# Fitting a nanobody to a Hahella repeat protein

This site on a tetratricopeptide repeat protein from Hahella mixes aromatic rings and leucines with charges of both signs. A nanobody must cover the oily surfaces without leaving polar groups buried and unpaired. All complexes here are predictions, and each effect on binding is computed from them, not measured.

Target: MNKRVTLKSVGALRRLRGIAALCALLWAAATFGVEKDVDQQKVLAYVEKLSEIKSPQQALDYWRSLEPELGGTDGRYEYWLGKIYQDLQQNEAALQAFNQSVKLDPGNRWPYLKIAELGIQQGAYEAVESLMNKLINAYPDWYLAPLTLAQSYYASGRYDDAVKAVTTSLKIELTLEGYVLLSKAALETKDYLTVVQAGVTAQESDPQLQQDPELSERIVQALIGMERRDKAAVYLDGQKSALPAETIRALQEKYGLK

Starting nanobody: EVQLVESGGGLVQPGGSLRLSCAASGRASRIYGMAWYRQAPGKGRELVAGIRYGGRTKYADSVKGRFTISRDNAKNTLYLQMNSLRPEDTAVYYCVAASYDGSFDPEELEYGEIYWGQGTLVTVSS

Structure prediction before any mutation:
Amino acid sequence: MNKRVTLKSVGALRRLRGIAALCALLWAAATFGVEKDVDQQKVLAYVEKLSEIKSPQQALDYWRSLEPELGGTDGRYEYWLGKIYQDLQQNEAALQAFNQSVKLDPGNRWPYLKIAELGIQQGAYEAVESLMNKLINAYPDWYLAPLTLAQSYYASGRYDDAVKAVTTSLKIELTLEGYVLLSKAALETKDYLTVVQAGVTAQESDPQLQQDPELSERIVQALIGMERRDKAAVYLDGQKSALPAETIRALQEKYGLK
Amino acid sequence: EVQLVESGGGLVQPGGSLRLSCAASGRASRIYGMAWYRQAPGKGRELVAGIRYGGRTKYADSVKGRFTISRDNAKNTLYLQMNSLRPEDTAVYYCVAASYDGSFDPEELEYGEIYWGQGTLVTVSS
Repeated sequence: MNKRVTLKSVGALRRLRGIAALCALLWAAATFGVEKDVDQQKVLAYVEKLSEIKSPQQALDYWRSLEPELGGTDGRYEYWLGKIYQDLQQNEAALQAFNQSVKLDPGNRWPYLKIAELGIQQGAYEAVESLMNKLINAYPDWYLAPLTLAQSYYASGRYDDAVKAVTTSLKIELTLEGYVLLSKAALETKDYLTVVQAGVTAQESDPQLQQDPELSERIVQALIGMERRDKAAVYLDGQKSALPAETIRALQEKYGLK
Repeated sequence: EVQLVESGGGLVQPGGSLRLSCAASGRASRIYGMAWYRQAPGKGRELVAGIRYGGRTKYADSVKGRFTISRDNAKNTLYLQMNSLRPEDTAVYYCVAASYDGSFDPEELEYGEIYWGQGTLVTVSS
């Protein structure tokens, strides 16, 4: 009974301990601050070279060649190591690297978002909520914390909470990701007017979203939900300039809008 | 992966104007915003102007009132209109795109997926 748990159980315990320790480190960072060891321009040059490498394994090999200079001492090194492990789909190694990044540089807000992304993928929604609420409190003008919180609420089926969180994010910064998430969450809560307004606003702001059939379908679904099949047909006809003809026909048939 | 190609640089007399362009192409992940940076000889890179997805702009104090950043969403092209040019504006000008989970702000450049162009030289000389 007093033996250490299995590797799988240890992984779960590390996640829980890591998030609790993260909360404590966030408090410490707010109090003390942390100085960077290596000049920003030098690290930027390394990151620029990293961005030219297409293979995640080759990116890992290059980045680890910097370990004698930066490993274990530079939070930016550990942060990018975590991102490379994410690209390799090695989520436990990624989480370990992001936790090390936080330990080395608690004032850097970016690895906390990556830890939250991994938490969402693993269904650790309560931990993500706790972390994101602390980031929202520490950085009230940062749109990514409430956006990430909204993504967690959406993934866990808490759609009303997702709408509230993404609305907070959009009041801070108007983003494509925010409008898309708002339309998705509002559809789940049957707030059809919000779906149409957010979706149309997003399409007016970015022509590439006019070419997104999933967003156009959500707008059609919302208009039908409002008992405005006439407006859904008109809207979809207007999308012929942006969507392939076969896509338009499929949507017309699916929803009976001819 | 985003590819950025700048054009419009050249030699101009003080008080003159230039318009820089940056065409973005390739398989883009979601782009948070775009910016112009410049690097004068012997100096570090500095932010000149930025424009975020929602249209909010930001300018370095040294260029406010003289430079205008804009974006043509249909052409996926970033512009910098440079008026009343001065010798101290001489630099290589870089187009920058920051991904959704990144920032083009000077203090956070090393934390996001940021794409840089090759640069275009602007020389302001009498």

Numbering is sequential along each chain. Every swap is in the binder, and each mutant is built on and compared with the baseline, the best design so far.

## CDR3 and its neighbouring loops

P106R+Y111N is predicted to diminish binding sharply. In the baseline, binder Pro106 makes a backbone hydrogen bond with target Gln40, and binder Tyr111 rests against target Arg76, Tyr79, Asn108 and Trp110. The mutant has no reliable pose, and neither swap can be singled out.

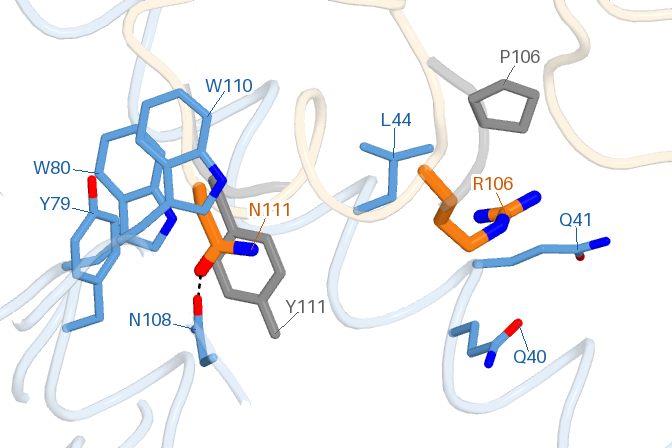
Y111N and P106R near target Gln40, Tyr79 and Trp110, with old side chains gray, new ones orange and the target blue. Throughout, dashed lines are the polar contacts of just the one model drawn; only those that persist from model to model count as bonds in the text.

D101E+G102P+E107Q+Y111F leaves predicted binding about level, so the baseline stays. Binder Phe111 keeps the tyrosine's contacts, suggesting that the hydroxyl is dispensable. The pose shifts: binder position 101 gives up its salt bridge to target Lys114, and binder Glu113 takes it over.

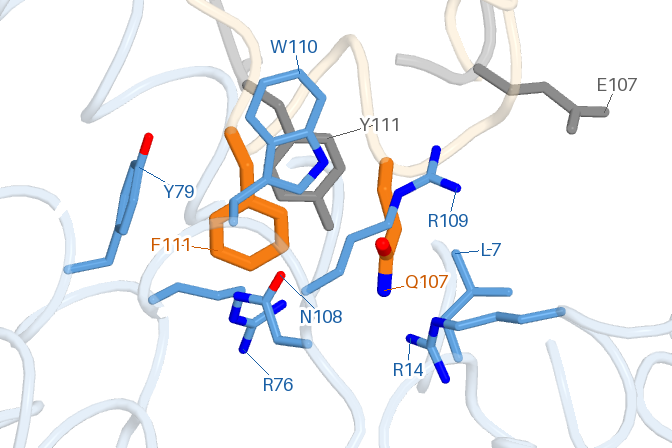
Y111F and E107Q with target Arg76, Tyr79, Arg109 and Trp110.

Predicted binding falls steeply with Y32P+G54D+Y100A+D101S. The swaps remove rings lying against target Tyr143 and Leu144, along with the charge paired with target Lys114. No dependable complex emerges to show which loss matters.

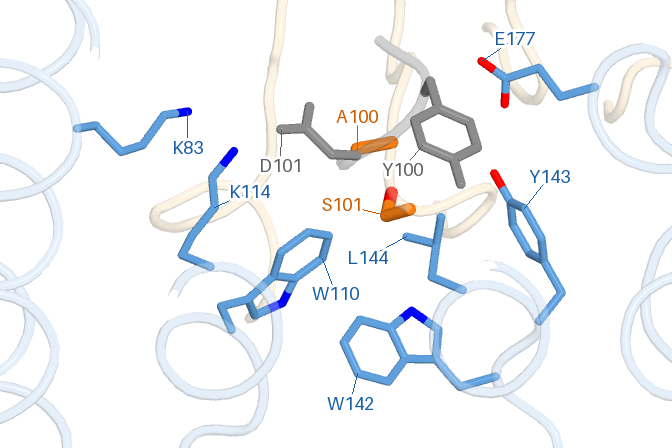
Y100A and D101S beside target Lys114, Tyr143 and Leu144.

Y111V+G112N is expected to diminish binding greatly. Valine offers less surface than tyrosine, and asparagine adds bulk where glycine grazes target Trp80. Either could upset the loop, but the mutant's placement is too uncertain to tell.

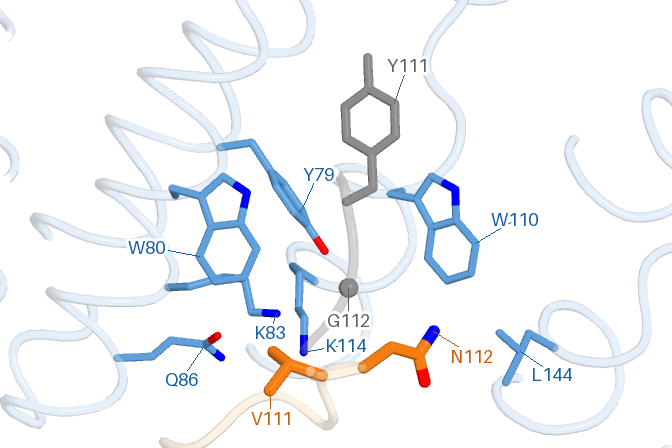
Y111V and G112N laid onto the baseline pose, near target Tyr79, Trp80 and Trp110.

R30K+D101S is predicted to diminish binding. Binder Arg30 pairs with target Glu177, whereas lysine finds no steady partner. Binder Ser101 hydrogen-bonds to target Glu173 and Tyr143, which apparently does not make up for the salt bridges lost at both positions.

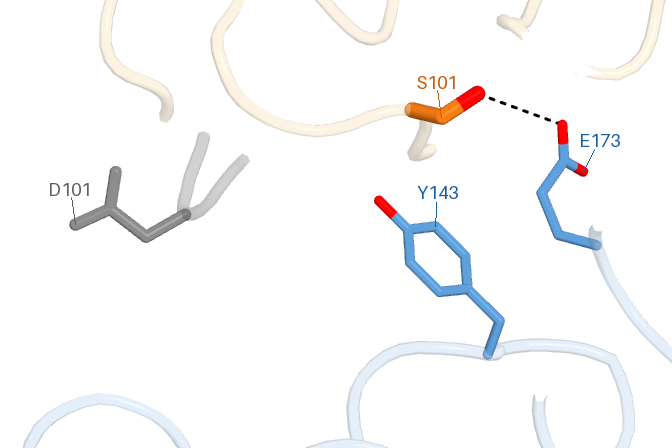
D101S with target Tyr143 and Glu173, the old binder laid onto the new pose.

With A28T+G112A, modelled binding drops heavily. Binder Ala28 has no lasting contact, and binder Gly112 only brushes target Trp80. The mutant cannot be placed reliably, and the contacts do not explain why.

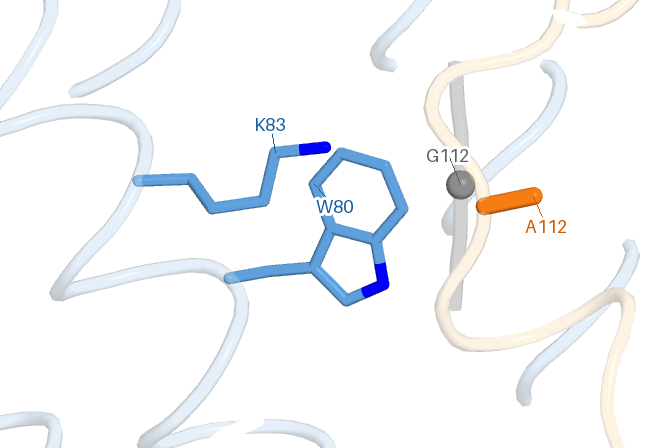
G112A next to target Trp80 and Lys83.

R30Y+Y32A+E108S+Y111N is predicted to diminish binding severely. It removes the charges paired with target Glu177 and Arg109, and the rings against target Tyr143 and Tyr79. The combined loss may be why no convincing pose forms.

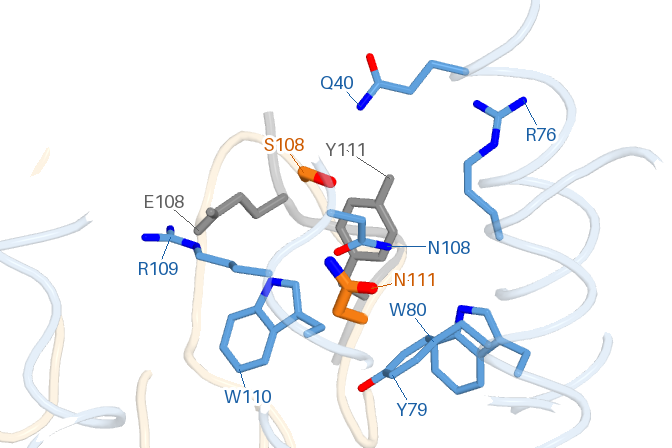
Y111N and E108S among target Tyr79, Arg109 and Trp110.

## CDR2 and the patch around target Leu176

R30S+Y32N+Y53W+G112A is predicted to boost binding and becomes the baseline. Binder Trp53 keeps the tyrosine's contacts with target Leu174 and Thr175, leaves target Asp206, and reaches target Leu176, Tyr179 and Ser205. Its broader ring plausibly suits this largely nonpolar patch. Binder Asn32 hydrogen-bonds to target Tyr143 in place of ring packing, while binder Ser30 forfeits the salt bridge. Binder Ala112, lightly touching target Val47 and Trp80, is tolerated in this combination. No single swap can take the credit.

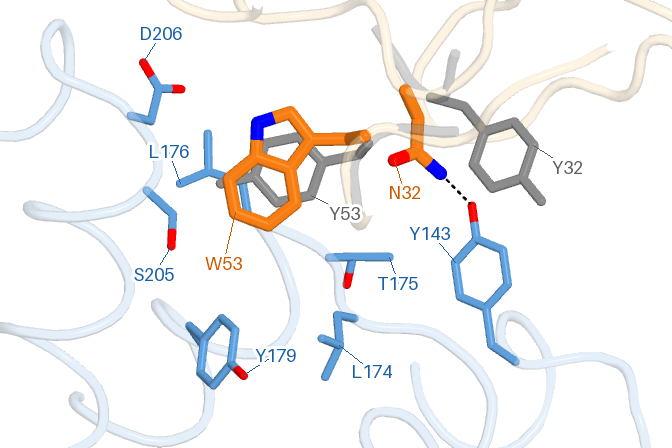
Y53W and Y32N with target Tyr143, Leu174, Leu176 and Tyr179.

## CDR3 along target Trp80 and Trp110

A large predicted loss of binding follows D101Y+E113I. Both binder acids touch the target only lightly, around its Trp110 and Trp80 respectively, and their replacements do little more. Removing negative charge near target Lys83 may contribute, but the contacts offer no clear explanation.

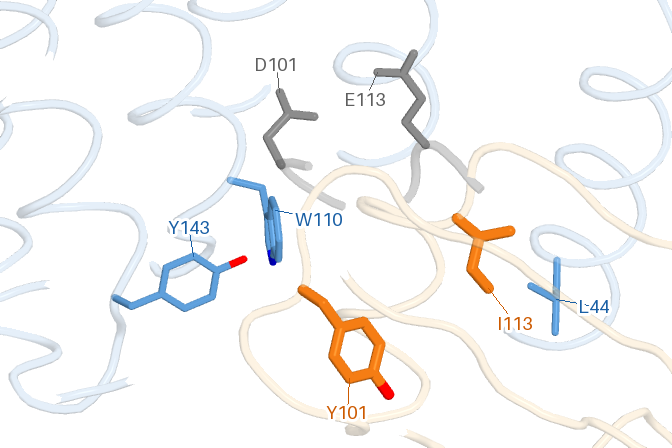
D101Y and E113I with target Leu44, Trp110 and Tyr143, the old binder laid onto the new pose.

E110W+A112L makes little difference to predicted binding and is not kept. Binder Trp110 loses glutamate's salt bridge to target Arg76 and hydrogen bond to target Gln40, but reaches target Leu44. Binder Leu112 settles against the target's own Trp110. Added nonpolar contact seems to offset the lost polar bonds.

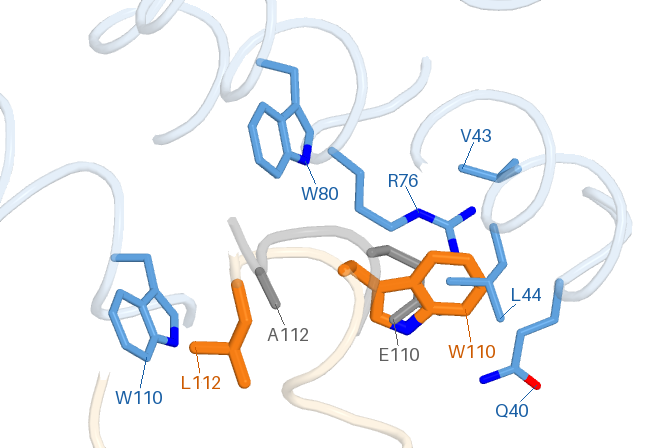
E110W and A112L among target Gln40, Leu44, Arg76 and Trp110.

## The edges at target Gln40 and Gln208

S29T+P106N is predicted to boost binding, and both swaps carry forward. Binder Asn106 lies against target Gln40 and hydrogen-bonds to it, where proline offers only a backbone bond. Binder Thr29, like serine, just skims target Leu176. Elsewhere, binder Gly26 gains a backbone bond to target Gln208, and binder Glu107 replaces its neighbour Glu108 as the partner of target Arg109, so the benefit may be partly indirect.

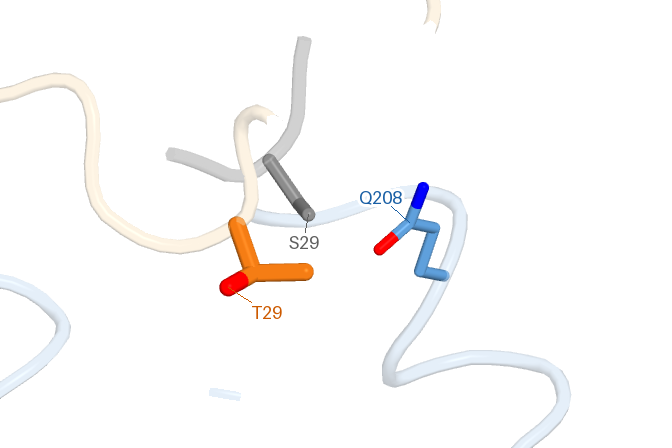
S29T near target Gln208.

## CDR3 between target Tyr79 and Tyr143

E107P+Y111R greatly diminishes predicted binding. Proline cannot keep the salt bridge to target Arg109. As the pose shifts, binder Arg111 lies against target Val47, abandoning the tyrosine's site around target Tyr79. A positive charge may be unwelcome beside target Arg76.

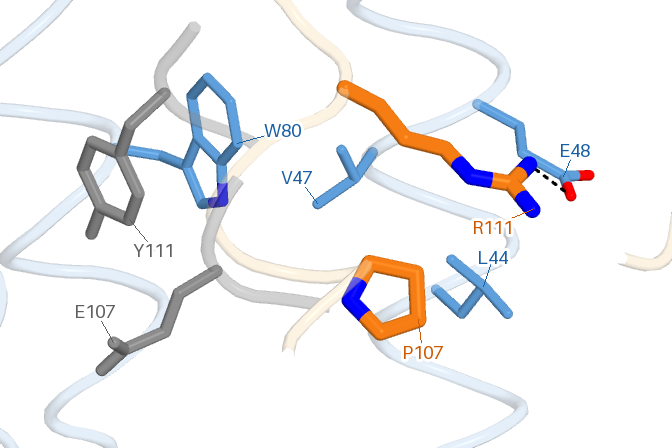
Y111R and E107P with target Leu44, Val47 and Trp80, the old binder laid onto the new pose.

Y100G+Y111N is expected to boost binding, making it the new baseline. Binder Asn111 loses the ring's contact with target Arg76 but stays against target Tyr79 and Trp110, adding a hydrogen bond to target Asn108 and a backbone bond to target Lys83. Binder Gly100 surrenders the tyrosine's packing and hydrogen bonds. Its neighbour Asp101 now nestles against target Trp142 and Tyr143, perhaps using the vacated room. Y111N also appears in earlier mutants that fare badly, so its effect probably depends on the surrounding sequence.

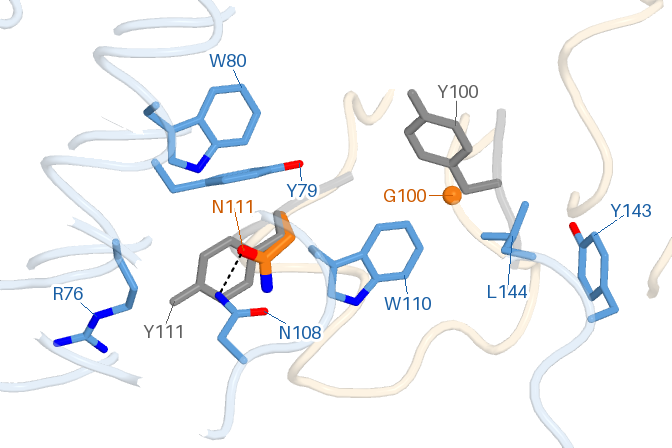
Y111N and Y100G with target Tyr79, Asn108, Trp110 and Tyr143.

## CDR2 and CDR3 across the site

W53Y+G54F+N106Y+E107N is predicted to diminish binding strongly. Binder Phe54 takes over the tryptophan's patch, leaving binder Tyr53 with target Leu176 and Ser205. Binder Tyr106 and Asn107 make backbone bonds to target Gln40, and the bridge to target Arg109 passes back to binder Glu108. Since the patch stays covered, the cost may lie in backbone bonds lost at target Gln208 and Lys83.

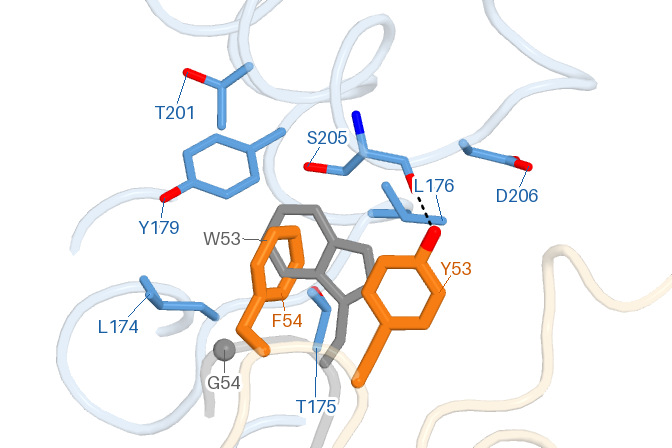
W53Y and G54F against target Leu174, Leu176, Tyr179 and Ser205.

Predicted binding holds steady with A28T+E113D, and the baseline is retained. Binder Thr28 remains peripheral. Binder Asp113 exchanges glutamate's contact with target Trp80 for a salt bridge to target Lys83, apparently an even trade.

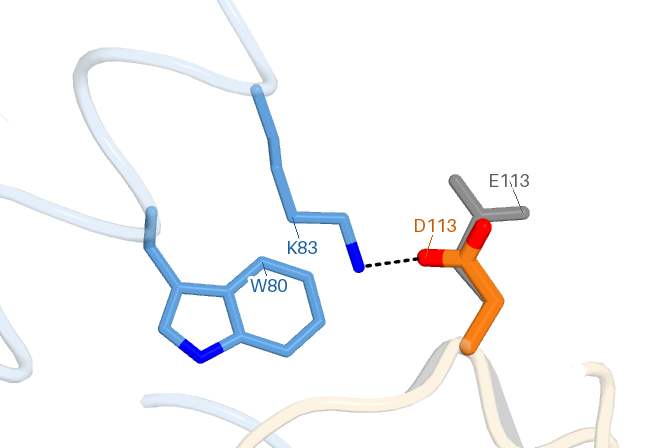
E113D beside target Trp80 and Lys83.

R52K+D101I brings a steep fall in computed binding. Binder Lys52 preserves arginine's salt bridge to target Glu173, whereas binder Ile101 loses aspartate's hold on target Trp110, Trp142, Tyr143 and Leu144. That makes D101I the likelier cause: isoleucine's branched side chain cannot replace the hydrogen bond to target Trp142.

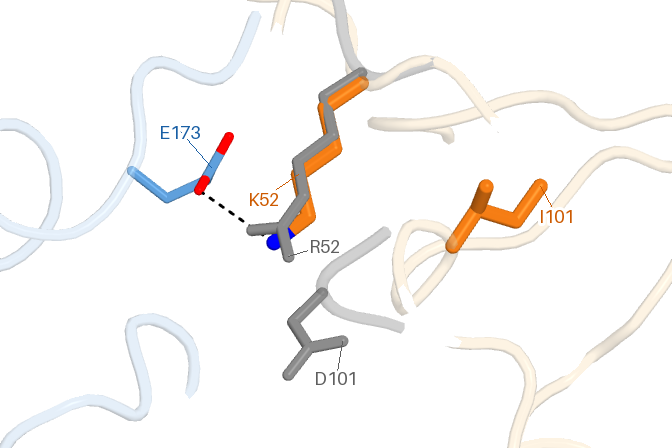
D101I and R52K with target Glu173, the old binder laid onto the new pose.

W53F+N111V is predicted to diminish binding substantially. Binder Phe53 touches the same residues as tryptophan, with a smaller ring. Binder Val111 stays on target Tyr79 and Trp110 but drops the bonds to target Asn108 and Lys83, and binder Asp101 loses its bond to target Trp142. Thinner packing and missing polar bonds may both contribute.

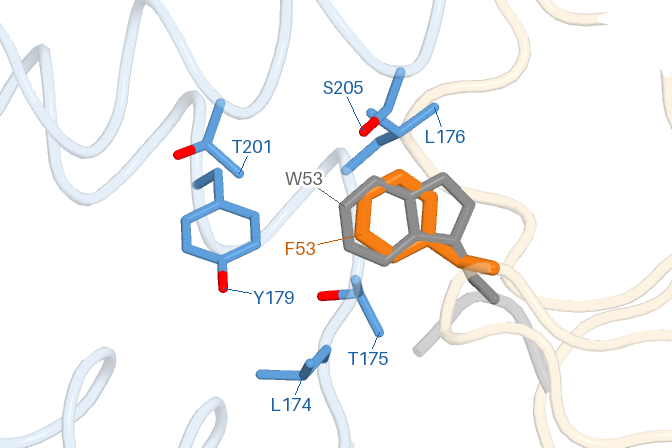
W53F with target Leu174, Leu176 and Tyr179.

## The whole interface

The best design carries S29T+R30S+Y32N+Y53W+Y100G+P106N+Y111N+G112A. It is predicted to bind far better than the start, and its interface is modelled with confidence.

Final nanobody: EVQLVESGGGLVQPGGSLRLSCAASGRATSINGMAWYRQAPGKGRELVAGIRWGGRTKYADSVKGRFTISRDNAKNTLYLQMNSLRPEDTAVYYCVAASGDGSFDNEELENAEIYWGQGTLVTVSS

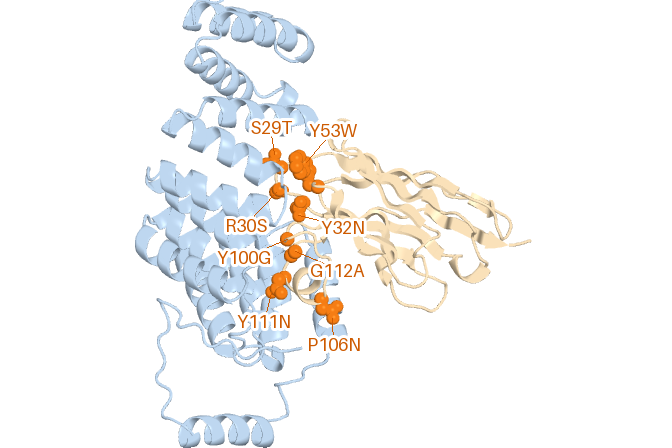
The final complex, with the target pale blue, the binder pale orange and changed side chains as orange spheres.

The predictions favor a broad aromatic at binder position 53, with tryptophan covering the patch around target Leu176 and Tyr179. Among the target's other rings, they favor compact hydrogen-bonding side chains: binder Asn32 at target Tyr143, binder Asp101 (next to Gly100) at target Trp142, and binder Asn111 at target Tyr79 and Asn108. Complementary charges complete the fit, with binder Glu107 and Glu110 meeting target Arg109 and Arg76, binder Arg52 and Arg56 meeting target Glu173, and the binder's framework Arg45 meeting target Glu48.

On the binder, they disfavor bulky nonpolar groups at 101, valine or arginine at 111, and smaller rings at 53. Each preference comes from swaps made together, so it is best applied with the neighbouring residues in mind.